Designing a minibinder against an Hpt domain

The target was an Hpt domain-containing protein from a Planctomycetales bacterium.

Target sequence: MTTTTTDAPIYSTLADDPDWAELVEMFVDDVPDRIATIEHSYTSGDRESLRRVAHQLKGAAGSYGFDSVTDVAAQLERAIDTAEPADVIDQATERLIATCQRLRSGTPQ

Starting binder: NYYYKYYMKKLLKYIRAIRQGEADPDDYEEDFEVEDPDINFAARPLKKLLKRLKKKKKKKKKKQ

Every structure and outcome here was computed rather than measured, with each effect reflecting how a prediction model rated the interface.

The first candidate, L49I, was predicted to diminish binding greatly. In the binder's third helix, L49 had rested against target E22, L23 and M26, whereas isoleucine reached only E22 and M26. Isoleucine is equally hydrophobic but branches nearer the backbone, so shape probably mattered here. The starting design remained the incumbent, the best so far.

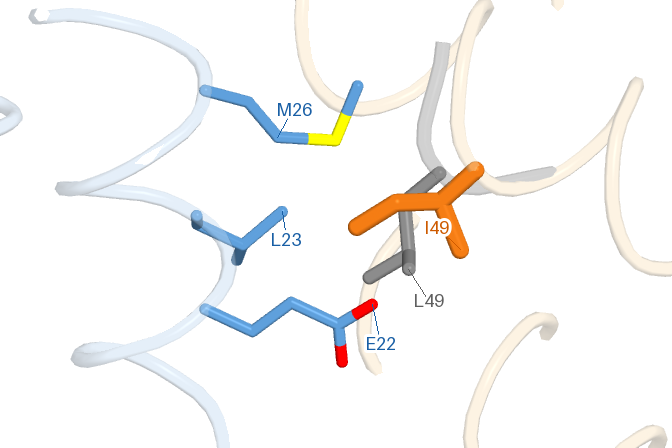
L49I beside target E22, L23 and M26, with the old side chain in gray, the new one in orange and target residues in blue. The close-ups each come from a single predicted structure, whose polar contacts are dashed; the text follows the consensus of the predictions, so the two can differ.

F41D was predicted to diminish binding and was set aside. The phenylalanine, also in the third helix, had lain across target R34, Q56, L57 and A60. Aspartate formed a salt bridge with R34 but let go of L57 and A60, suggesting that a charge pair could not replace broad nonpolar contact.

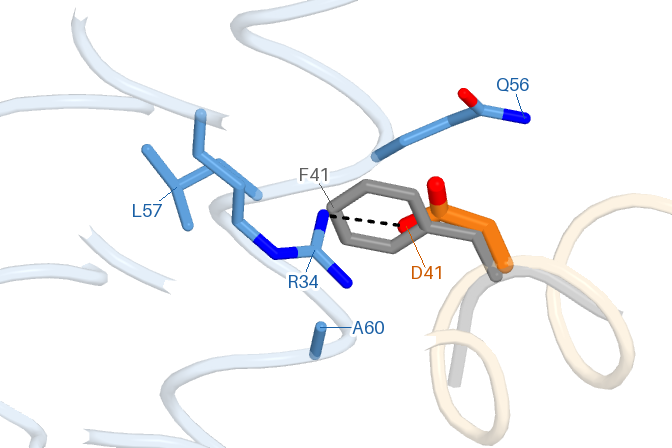
F41D with target R34, Q56, L57 and A60.

With R52Y, predicted binding diminished sharply. Binder R52, farther along that helix, had paired with target E22 while lying against M26. Tyrosine lacks the positive charge suited to this acidic edge, a plausible cause, although the model could not place the mutant reliably.

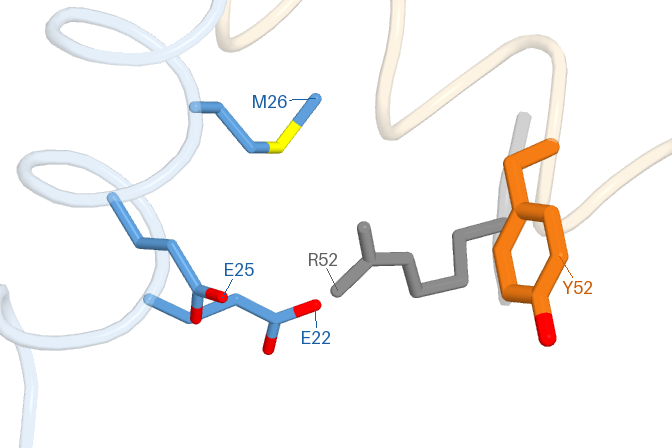
R52Y with target E22, E25 and M26.

R16P+F41V+A43L was also predicted to diminish binding greatly. Proline, which tends to disrupt helices, removed a salt bridge from the binder's first helix to target D19. The small valine lost target L57 and A60, and binder position 43 went from grazing target Y64 to making no consistent contact. The blame could not be assigned to any one mutation.

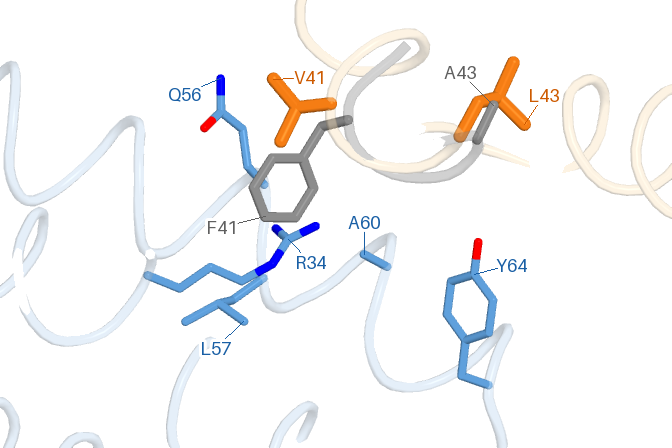
F41V+A43L with target R34, Q56, L57, A60 and Y64.

R19E+D26E+L49R was predicted to diminish binding severely, and its placement was too uncertain to read contacts from. Binder R19 had paired with target E22, which glutamate would be expected to repel, and arginine brought charge to the largely nonpolar site of binder L49. Either could have hurt. Binder D26, in the second helix, had made no lasting contact.

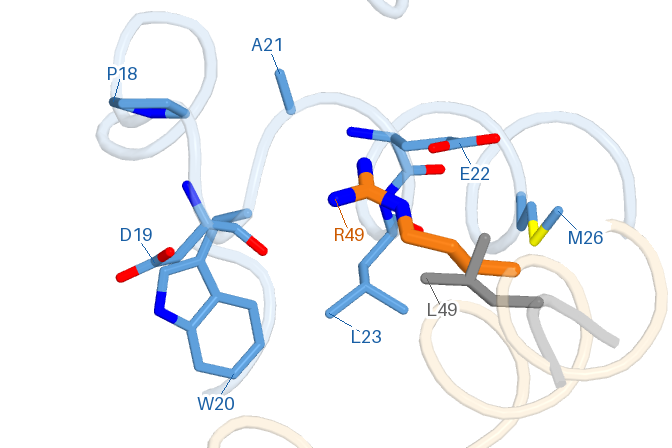
L49R, laid onto the earlier design's pose, near target E22, L23 and M26.

L46F was predicted to boost binding greatly. In the third helix, leucine had touched only target L23, while phenylalanine kept that contact and added W20 and Y64. The larger ring appeared to fill a hydrophobic, aromatic patch that leucine had left partly empty. This candidate became the incumbent.

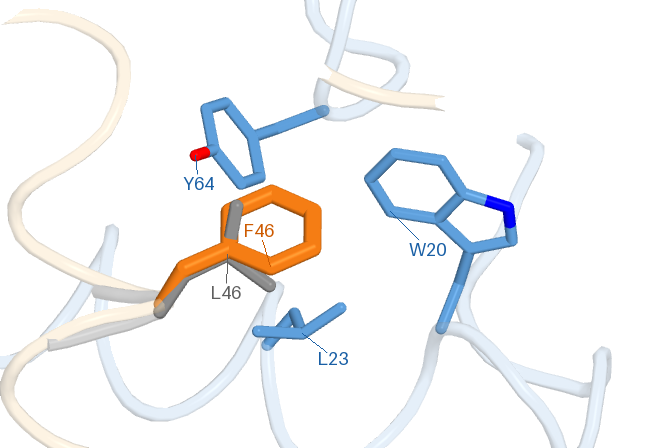
L46F with target W20, L23 and Y64.

For L12E+F41L+A43S, the prediction was greatly diminished binding. Binder L12, in the first helix, had sat against target D19 and W20. Glutamate gained a hydrogen bond to W20 but put a negative charge beside D19, a possible source of repulsion. Leucine at binder position 41 retained the phenylalanine's partners, and serine at 43, like alanine, only skimmed target Y64. Binder D38 also lost its hydrogen bond to target Q56.

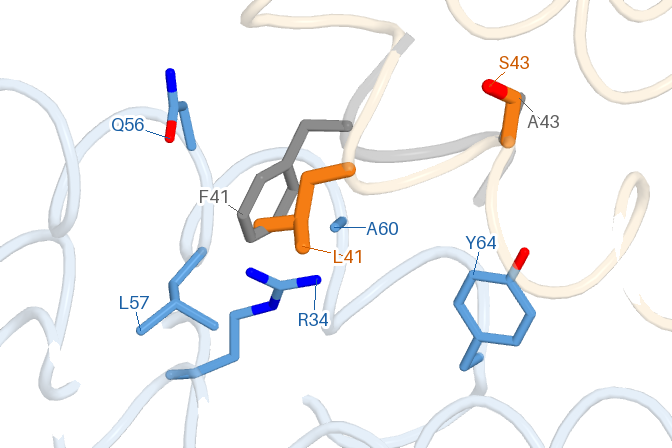
F41L+A43S with target R34, Q56, L57, A60 and Y64.

M8Y was predicted to leave binding about the same. This first-helix residue exchanged contact with target Y64 for contact with W20 and S63, apparently an even trade. The incumbent kept its methionine.

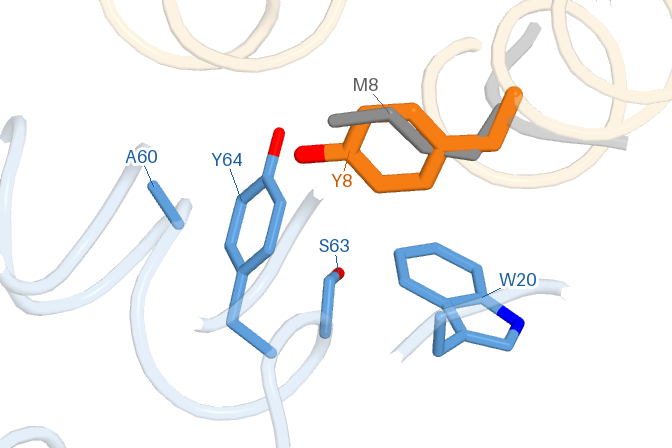
M8Y with target W20, A60, S63 and Y64.

D38Q+L49F+R52Y was predicted to diminish binding greatly, and no dependable bound arrangement emerged. In the incumbent, binder D38 had hydrogen-bonded to target H55 and Q56, binder L49 had covered target L23 and its neighbors, and binder R52 had paired with target E22 and E25. R52Y had already done badly alone, so little could be learned about the other two mutations.

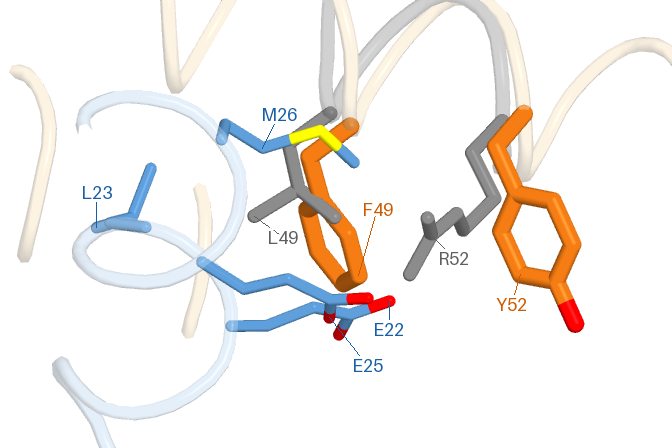
L49F+R52Y, laid onto the earlier design's pose, with target E22, L23, E25 and M26.

L12Q+A42E+L49I was predicted to diminish binding by a wide margin. Glutamine kept the leucine's partners, and glutamate at binder position 42 added a salt bridge to target R34 while still touching A60. However, binder F41 lost target R34, binder D38 lost target H55, and binder M8 lost target Y64. Isoleucine did reach target L23 this time, so that contact alone was not enough to preserve predicted binding.

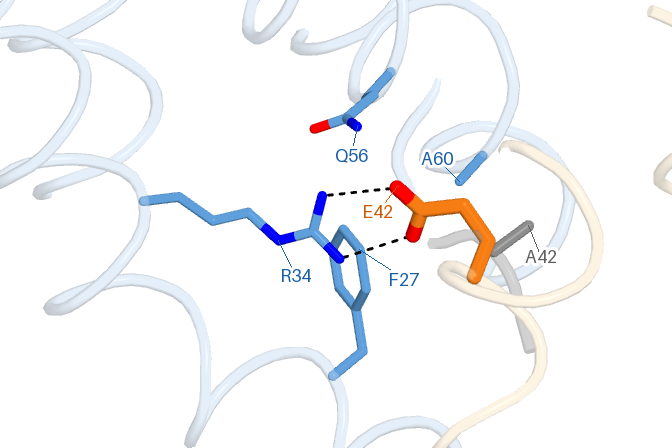
A42E with target F27, R34, Q56 and A60.

L12M+P37E+A43L was predicted to boost binding. Flexible methionine stayed against target D19 and W20, and nearby binder M8 picked up target W20 and S63. At position 37 in the third helix, proline had only brushed target Q56, whereas glutamate formed a salt bridge with target R52. Binder position 43 remained marginal. The new charge pair and the extra packing were both plausible contributors, but no mutation was tested alone. All three joined L46F in the new incumbent.

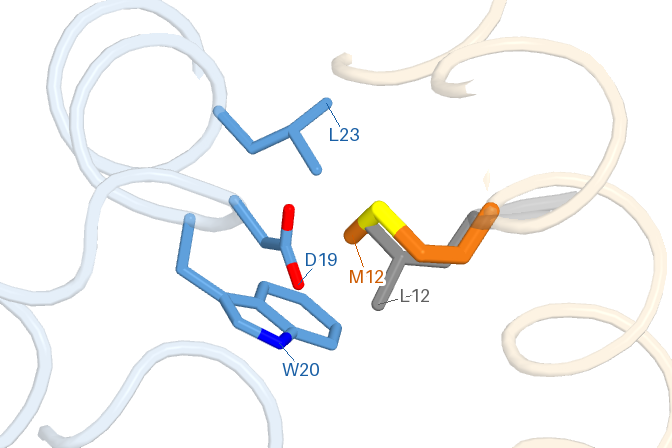
L12M with target D19, W20 and L23.

M12F was predicted to diminish binding greatly. The ring kept target D19 and W20 and added L23, but binder M8 lost target W20, binder P45 lost target L23, and binder Y4 lost target A60. The rigid side chain may have crowded its neighbors, so the extra bulk that helped at position 46 did not suit this site.

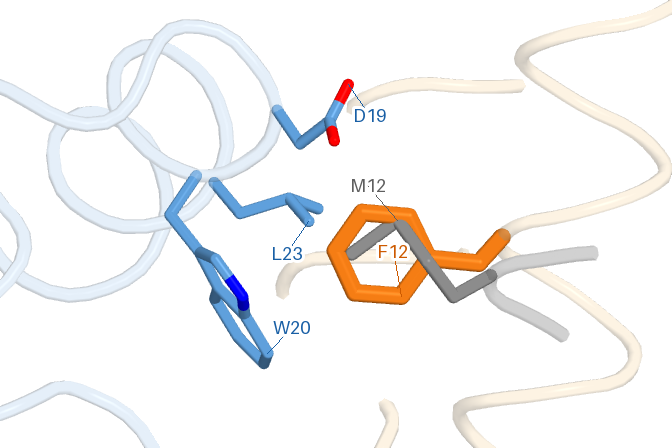
M12F with target D19, W20 and L23.

R16G+A42M+L43Q was predicted to diminish binding. Glycine gave up the salt bridge and packing with target D19, and may have loosened the first helix. Methionine preserved the alanine's contact with target A60 and its backbone hydrogen bond to Y64, while glutamine stayed at the fringe. Losing the arginine was the most visible change, though not a proven cause.

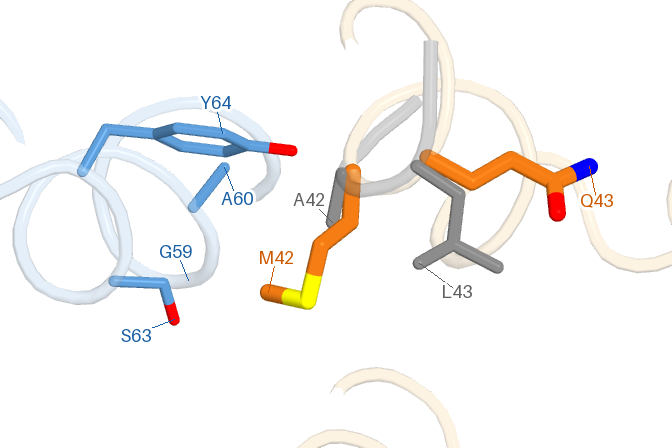
A42M+L43Q with target G59, A60, S63 and Y64.

With R44P, binding was predicted to diminish steeply. Binder R44 had sat near the like-charged target R34, so removing it might have seemed helpful. Proline, however, hardly touched the target and cannot donate a backbone hydrogen bond. It probably distorted the third helix, consistent with the loss of bonds from binder D38 to target Q56 and from binder R52 to target E25.

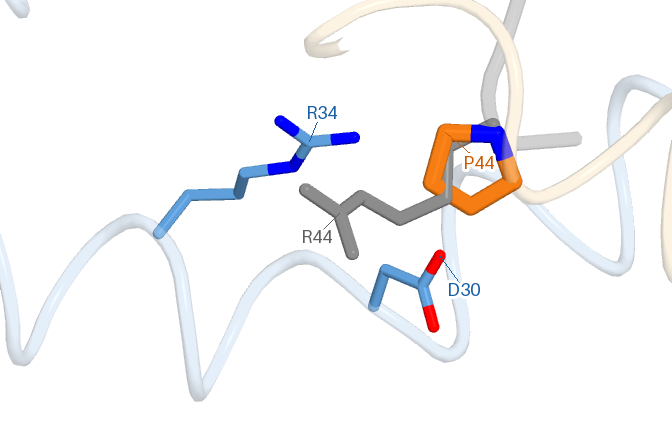
R44P with target D30 and R34.

K57Q was predicted to leave binding essentially unchanged and was not kept. Neither side chain made steady contact with the target from this spot late in the third helix, which likely explained the tolerance.

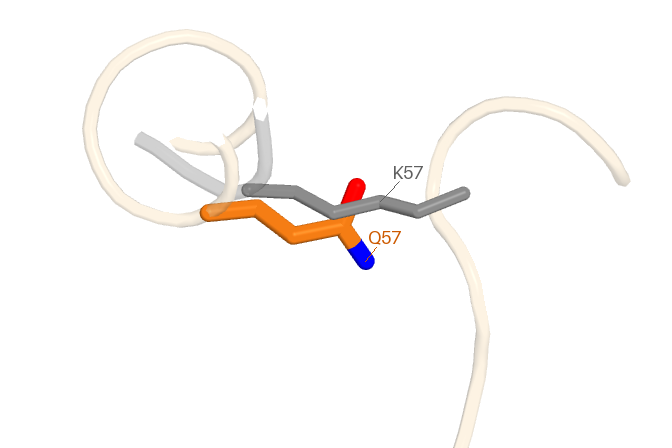
K57Q, with no target residue close enough to be drawn.

R16P+E37T+F41I was predicted to diminish binding greatly. Proline removed the salt bridge to target D19, threonine removed the one to target R52, and isoleucine, like valine before it, fell short of target L57 and A60. Three attachment points weakened together, and their costs could not be separated.

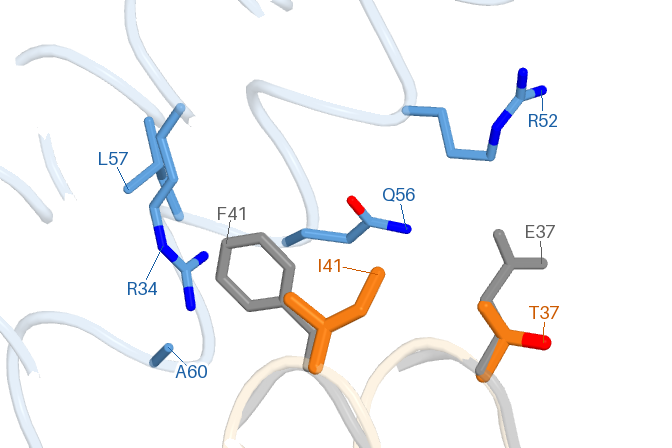
E37T+F41I with target R34, R52, Q56, L57 and A60.

F41Y+P45I+K56R was likewise predicted to diminish binding greatly. Tyrosine lost target L57, perhaps because its hydroxyl suited that nonpolar spot poorly. Isoleucine kept the proline's contacts with target L23, M26, F27 and Y64 and added D30, while arginine gained a salt bridge to target E22. These contacts did not readily explain so large a drop.

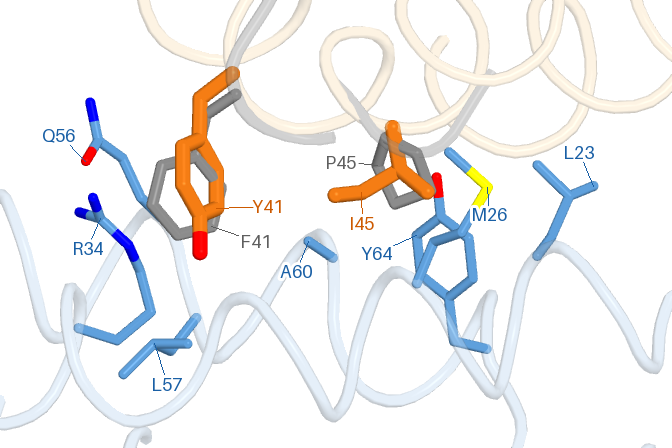
F41Y+P45I with target L23, M26, R34, Q56, L57, A60 and Y64.

The best design overall carried L12M+P37E+A43L+L46F. It had a confidently modelled interface and was predicted to bind far better than the start.

Final binder: NYYYKYYMKKLMKYIRAIRQGEADPDDYEEDFEVEDEDINFALRPFKKLLKRLKKKKKKKKKKQ

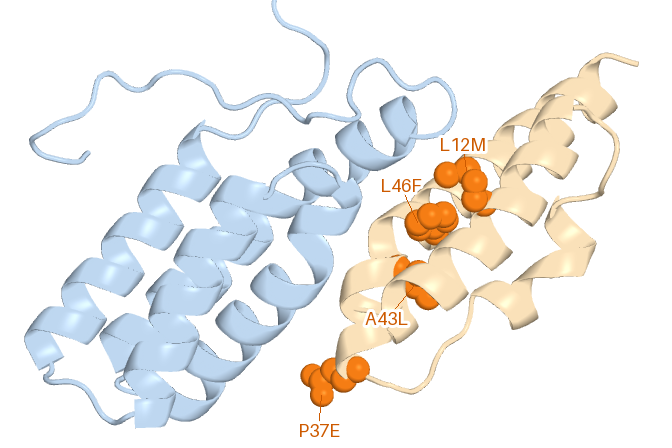
The whole final complex, with the target in pale blue, the binder in pale orange and the side chains that differ from the start as orange spheres.

The predictions favored a well-fitted hydrophobic center on the binder's third helix: phenylalanine at 46 against target W20, L23 and Y64, phenylalanine at 41 reaching target L57 and A60, and leucine at 49 over target L23 and M26. Binder A42 and P45 completed this surface, though neither was varied alone. On the first helix, position 8 accepted methionine or tyrosine, while position 12 did better with methionine than phenylalanine.

Around that center, the predictions favored complementary charges: binder R16 and R19 facing target D19 and E22, binder R52 facing target E22 and E25, and binder E37 and D38 facing target R52. Of these, only binder R52 was tested singly. The changes to avoid were proline at 16 or 44, loss of those charge pairs, a charged residue in place of hydrophobic packing, and beta-branched side chains at 41 or 49. An added salt bridge or contact was no assurance of better predicted binding, particularly when neighboring contacts gave way.